Antibody variants against a tyrosine-bearing loop of glutaredoxin arsenate reductase

A tyrosine on a proline-rich loop is the most distinctive residue of this site on the target, glutaredoxin arsenate reductase. The binder is an antibody Fv whose heavy and light chains both touch that ring.

Target sequence: MSKTKVAFICVHNSCRSQIAEALGKHLAGDKFDFYSAGTEAIPQMNQDAVRLMKELYSIDMEQTQHSKLLKDIPPVDVVVTMGCNVNCPYLPCKHREDWGLEDPTGKSDEEFKNIIKKIEEQILHLK

Starting design: VH: EVQLVQSGAEVKKPGESLKISCKGSGYTFTDYEIGWVRQMPGKGLEWMGDIDPEDSKIYYSEKFKVQVTISADKSISTAYLQWSSLKASDTAMYYCARLGSDDQPLLQYWGQGTLVTVSS VL: DIVMTQTPLSLSVTPGQPASISCRSSQSLLLYNGINLLHWYLQKPGQSPQLLIYEASNRFEGVPDRFSGSGSGTDFTLKISRVEAEDVGVYYCMQMLLRPPTFGQGTKVEIK

Folding the sequences together gives this model.
Amino acid sequence: MSKTKVAFICVHNSCRSQIAEALGKHLAGDKFDFYSAGTEAIPQMNQDAVRLMKELYSIDMEQTQHSKLLKDIPPVDVVVTMGCNVNCPYLPCKHREDWGLEDPTGKSDEEFKNIIKKIEEQILHLK
Amino acid sequence: EVQLVQSGAEVKKPGESLKISCKGSGYTFTDYEIGWVRQMPGKGLEWMGDIDPEDSKIYYSEKFKVQVTISADKSISTAYLQWSSLKASDTAMYYCARLGSDDQPLLQYWGQGTLVTVSS
Amino acid sequence: DIVMTQTPLSLSVTPGQPASISCRSSQSLLLYNGINLLHWYLQKPGQSPQLLIYEASNRFEGVPDRFSGSGSGTDFTLKISRVEAEDVGVYYCMQMLLRPPTFGQGTKVEIK
């Protein structure tokens, strides 16, 4: 019986969706396969996200992950959008949800860490 | 049999309010999002926005974001499109369409359309 | 928003002859496994739009086999192998990869 596949989606796949992939693999990788992608991938992940994930979880996202496009992930069972408005994708899947997270880019470390904590909480409630 | 039945044609004056409806039947209304599409006389199709009747989450196309209000009443399986103050430029045919399931995001079912005419 | 561009905008066809309509998107509509979230609709005079082709190339139930869709990524084509009188109307391509869904300008097909 294969594990449920979950994809985290945002526009650039540089920050929130990358954090979610890393935390998902770390906390629930025994139950789920996690992926992330964007509608416009960029060459470099958000460097505050990379730094804070090392500090908080000893996870080096640059060693294990990179920005991907929607075509670069496999078919998944669950699609989670990080906080889409107008450009939210309609990716085919069995279940779809939106976590409604604010974009932490350019904010203080404390605000950034609050978003990371919200992502952690959401992953721990995945069924 | 899935059907979307819209309210009848409306003739209005500028400044009046209007609320048109789209009633879904033949399926579980809260399982599917409803979208609204405008077609101005002699013009193409424009997506206005959509609503998930389960949780009332609404996405507006940027062009229509402050022009209209989308709502739904799941107790009577009905979606609504409304204006607080109509303009002559709101004269158009308005369609509702059901978004497909998460597995098949396409527009298979459309209402018959509601013609709204706004003239002084 | 993803911009969808159709050509031609108008097409006058002798009955029984082929017709071809092009649709281009401002960004790729391609997903895994060769899936493209591009759909074709026909709006006959006085009617609501009706689905013809979904996911670029799949004919919807009850659509005659003279209609075919092809293309991938950003370039898509709808072909009618032999145009009949009942095929008159405006043809639209539509993307459903990203909100909001967006339509091409439409191609009016007439019999000459």

The tyrosine is target Y90. Binder residues are labelled heavy or light and numbered sequentially along each chain, not by an antibody scheme. All structures and binding outcomes here are computed rather than measured.

1. Light L98->F, in CDR-L3, leaves predicted binding unchanged. The ring still lies against target T39 and N87 but gives up P89, while heavy K57 and Y59 lose contacts with target D98 and N85. The leucine stays.

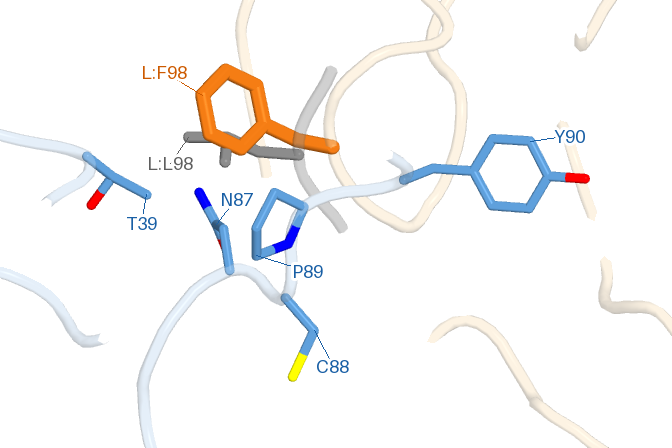
Light L98->F beside target T39, N87 and P89, with the old side chain gray, the new one orange and target residues blue. Only one of the repeated predictions is pictured each time, with dashes for its possible hydrogen bonds; the discussion ignores those that don't recur across predictions.

2. With light P101->G, computed binding goes up, and the change is kept. This CDR-L3 proline rests against target Y90, whereas glycine hydrogen-bonds to it through the backbone. Removing the ring frees an amide NH and loosens the loop, which may outweigh a few lost heavy-chain contacts.

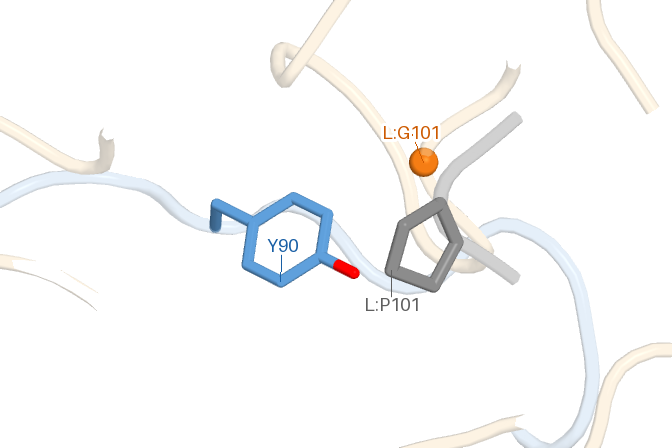
Light P101->G next to target Y90.

3. Heavy D102->N, in CDR-H3, makes no real difference to predicted binding and is dropped. Aspartate leans on target C93, while asparagine forms backbone hydrogen bonds with C93 and R96. The trade seems even, suggesting that the negative charge is dispensable.

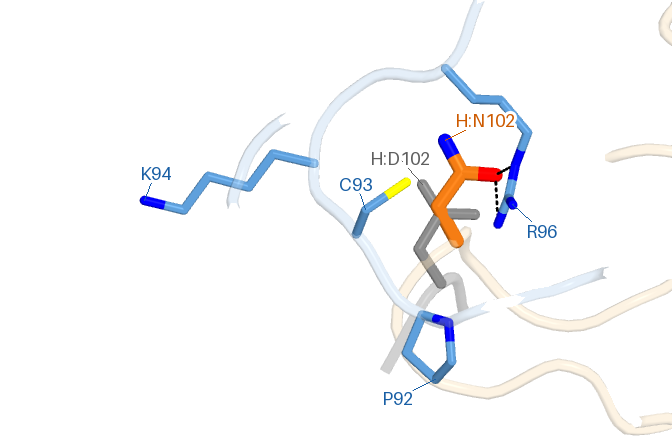
Heavy D102->N with target C93, K94 and R96.

4. Together, heavy Y59->E and light M96->F reduce predicted binding, so neither is kept. In CDR-H2, the tyrosine sits against target C88, which glutamate only grazes. In CDR-L3, phenylalanine meets target Y90 as methionine does. Lost packing or a stiffer neighbour for Y90 could be responsible.

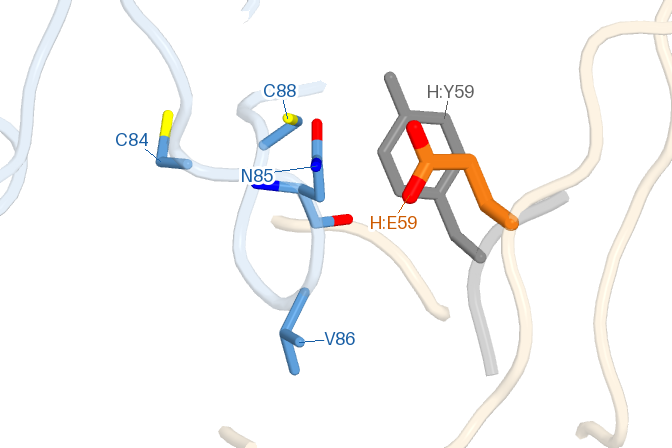
Heavy Y59->E near target N85, V86 and C88.

5. Light N33->I, in CDR-L1, is predicted to destabilize the complex and is discarded. Isoleucine presses against target P75, which asparagine hardly reaches. The added contact does not explain the decline, though a branched side chain may fit this loop poorly.

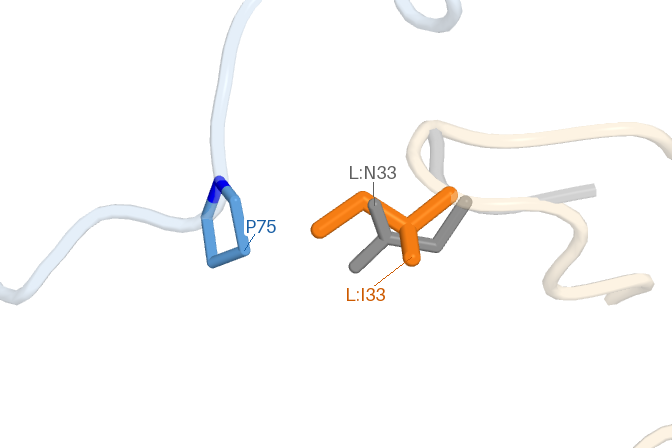
Light N33->I beside target P75.

6. Light L31->V improves predicted binding and becomes part of the best design so far. The shorter CDR-L1 side chain holds on to target L70 and L91 but releases P92. Elsewhere, heavy D102 gains hydrogen bonds and packing with target R96, while light G101 loses its bond to target Y90. A smaller residue may let the Fv settle differently.

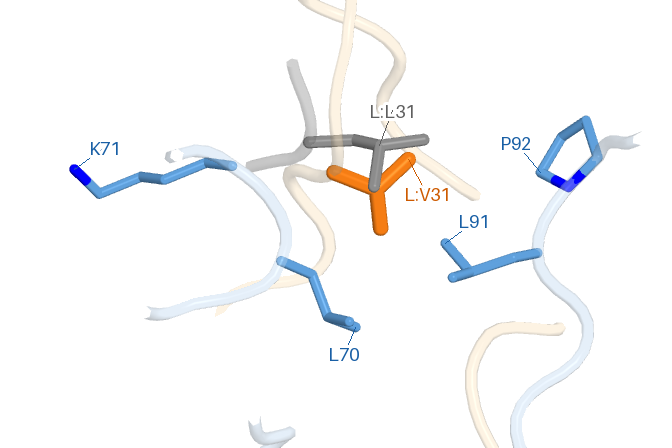
Light L31->V among target L70, L91 and P92.

7. After heavy D102->H, computed binding holds level, and aspartate stays. Histidine preserves the backbone hydrogen bonds with target C93 and R96, but gives up packing and has a hydrogen bond to R96 in place of the salt bridge. Again, charge appears to matter little.

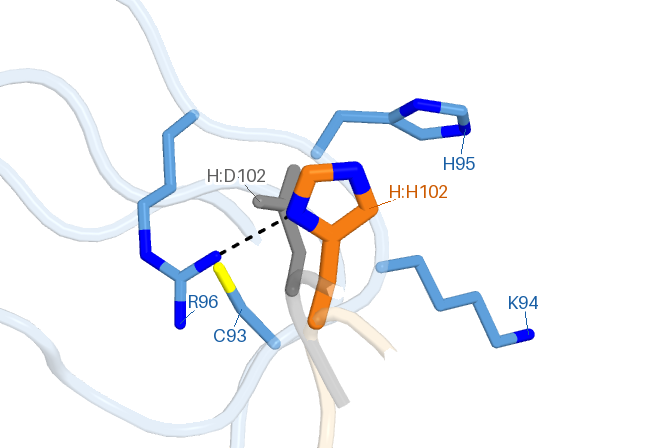
Heavy D102->H alongside target C93 through R96.

8. Pairing heavy D102->E with light Y32->L sends computed binding sharply down, and both are dropped. Beforehand, the aspartate engages target C93 and R96, and the CDR-L1 tyrosine covers target I73 through V76 and L91. The variant cannot be placed reliably on the target, so its contacts are unknown, and neither change can be singled out.

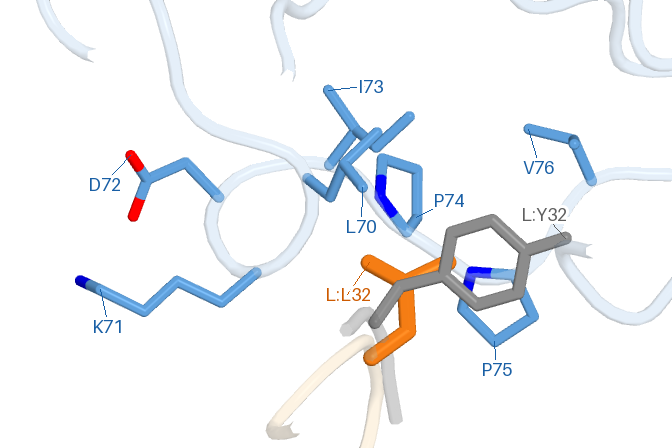
Light Y32->L with the target stretch from L70 to V76.

9. Heavy L99->R, in CDR-H3, leaves the design about as likely to bind, by the model. Arginine lies against target Y90 as leucine does, presumably through the nonpolar part of its side chain. Leucine is retained.

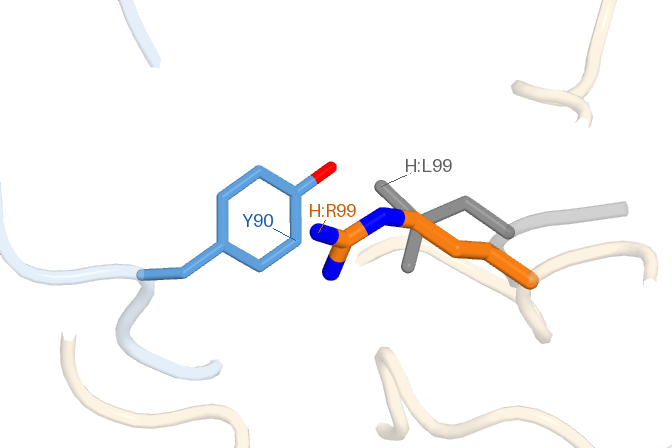
Heavy L99->R next to target Y90.

10. Light N33->G plus light R99->E is predicted to stabilize the complex, and both carry forward. Glycine largely withdraws from target P75, which asparagine contacts by this stage. In CDR-L3, glutamate keeps the packing with target Y90 and the backbone bond to C88, and adds backbone bonding to N87, though the Y90 hydrogen bond and C88 packing go. Either change could account for the gain.

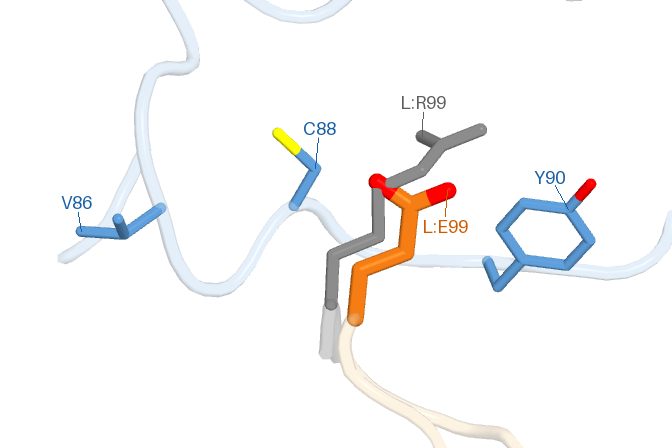
Light R99->E near target V86, C88 and Y90.

11. Light V31->W greatly reduces predicted binding, so valine remains. Tryptophan reaches target P92 as well as L70 and L91, but heavy D102 loses its backbone bond to target C93 and its salt bridge and packing with R96. Read with round 6, this suggests that bulk here shifts the Fv at the expense of CDR-H3.

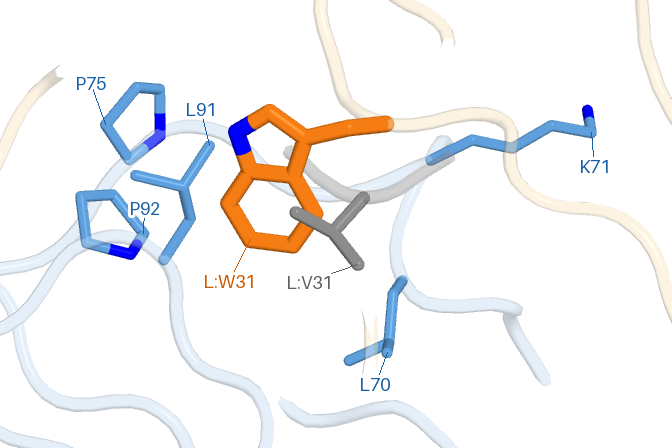
Light V31->W among target L70, L91 and P92.

12. With heavy D103->N and light Y32->D, the design is far less likely to bind, by the model, and the pair is rejected. In the best design so far, heavy D103 bonds to the backbone of target C93, and light Y32 spans a nonpolar patch. No dependable pose emerges for the variant. Burying a carboxylate in that patch would plausibly be costly, but its effect is not isolated.

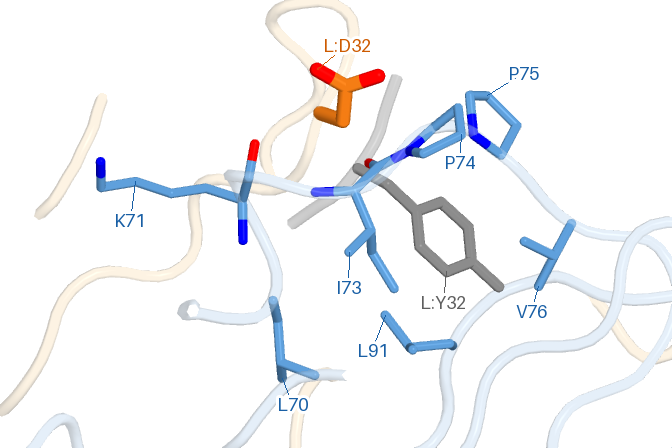
Light Y32->D with target I73, P74, P75, V76 and L91.

13. Light Y32->G combined with light L98->T brings computed binding down steeply, and neither is adopted. Glycine keeps the backbone bond to target L70 but loses all the ring's packing and the hydrogen bond to P92. Threonine holds target T39 but not N87 or P89. Stripping surface from both loops probably explains the fall.

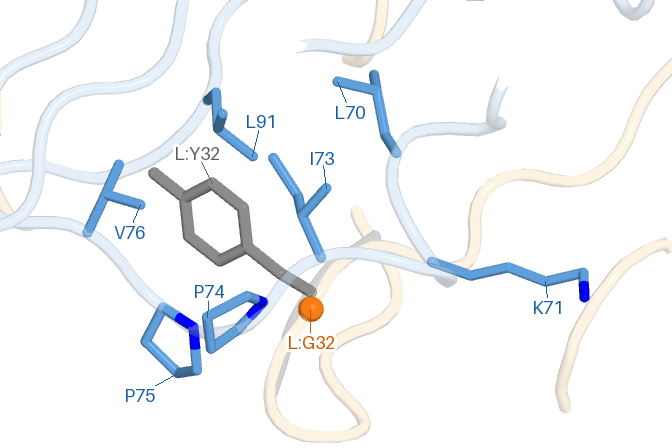
Light Y32->G beside target L70, I73 through V76 and L91.

14. Light L97->F, in CDR-L3, has no clear effect on predicted binding and is set aside. The backbone bond with target Y90 persists, and the ring adds contact with T39 and L70. That may be offset by light E99 losing a backbone bond to target N87.

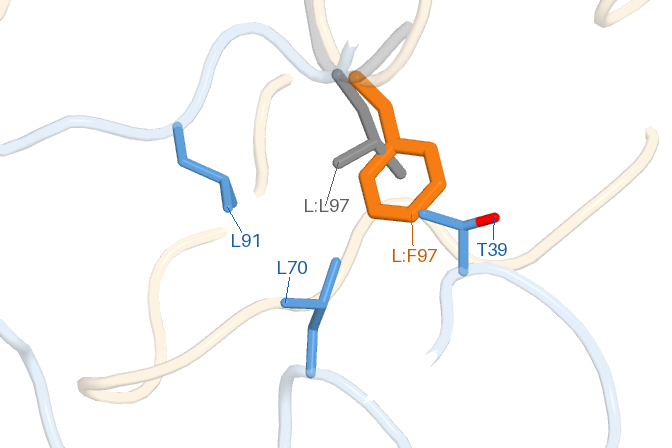
Light L97->F near target T39, L70 and L91.

15. Heavy D102->H with light E99->I improves predicted binding, and both are kept. Histidine retains backbone bonds to target C93 and R96, forfeits the salt bridge and moves its packing to K94. Isoleucine reproduces glutamate's contacts with target N87, C88 and Y90, while heavy D50 and Y59 newly engage Y90. Histidine alone is neutral in round 7, which hints at the isoleucine, but the background differs, so credit stays with the pair.

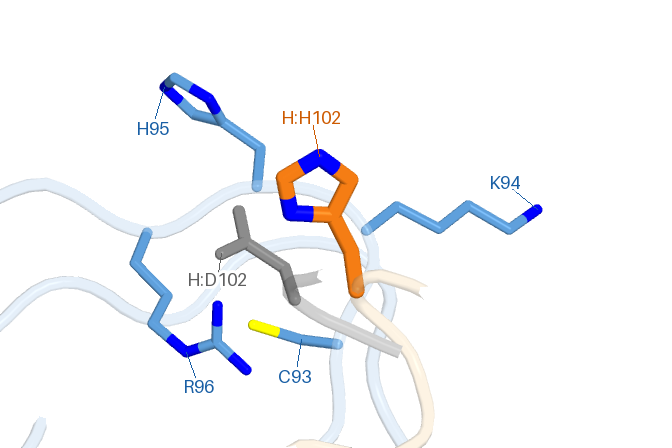
Heavy D102->H with target C93, K94, H95 and R96.

16. Following heavy H102->N, predicted binding is unchanged, and histidine stays. Asparagine keeps the same backbone bonds and adds hydrogen bonds to target K94 and R96. These extra polar contacts may merely replace bonds to water.

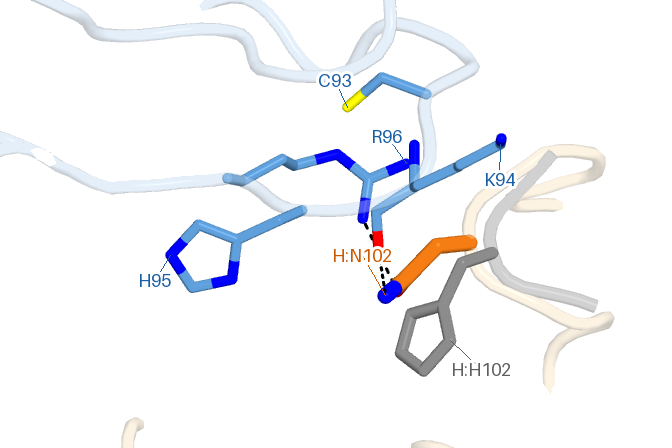
Heavy H102->N alongside target C93 through R96.

17. Heavy Y59->P and light Y32->N together are predicted to destabilize the complex severely, and are not kept. Proline loses touch with target Y90. Asparagine still reaches target L70, I73 and P74, but not P75, V76, L91 or P92. Both changes remove an aromatic ring from the interface, and either may contribute.

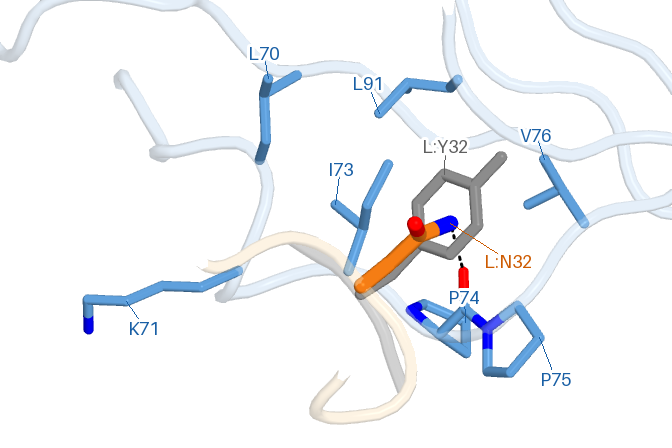
Light Y32->N with target L70, I73 through V76 and L91.

The best design overall comes from round 15, with predicted binding far above that of the start. It carries heavy D102->H and light L31->V, N33->G, R99->I and P101->G.

Final design: VH: EVQLVQSGAEVKKPGESLKISCKGSGYTFTDYEIGWVRQMPGKGLEWMGDIDPEDSKIYYSEKFKVQVTISADKSISTAYLQWSSLKASDTAMYYCARLGSHDQPLLQYWGQGTLVTVSS VL: DIVMTQTPLSLSVTPGQPASISCRSSQSLLVYGGINLLHWYLQKPGQSPQLLIYEASNRFEGVPDRFSGSGSGTDFTLKISRVEAEDVGVYYCMQMLLIPGTFGQGTKVEIK

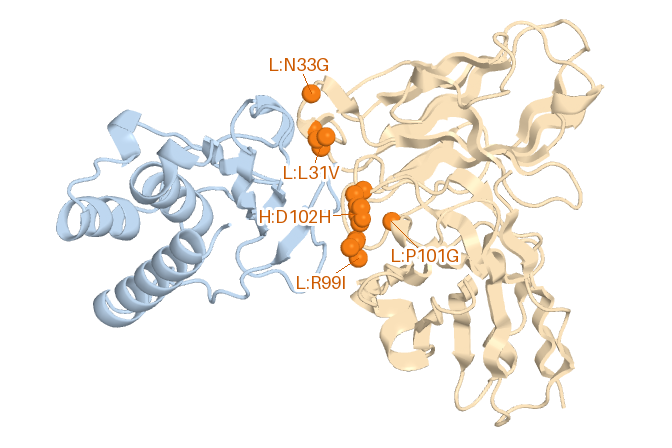
The whole final complex, with the target pale blue, the binder pale orange and side chains that differ from the start as orange spheres.

The predictions favor a binder that surrounds target Y90 with both chains. Heavy Y59, L99 and P105 and light M96 and I99 supply packing, while heavy E33 and D50 supply hydrogen bonds. Backbone bonds from light 97, light 99 and heavy 102 hold the target loop along N87 to C93. Heavy 102 needs no charge, since aspartate, asparagine and histidine fare alike.

In CDR-L1, the predictions favor tyrosine at light 32, spread over target I73 through V76, L91 and P92, beside a compact valine at light 31. Glycine suits light 101 and is compatible with light 33. Avoid tryptophan at light 31 and isoleucine at light 33, both of which add contact yet lower computed binding. Be wary, too, of replacing heavy Y59 and especially light Y32: every variant lacking either is predicted to bind less well, although each also carries a second change.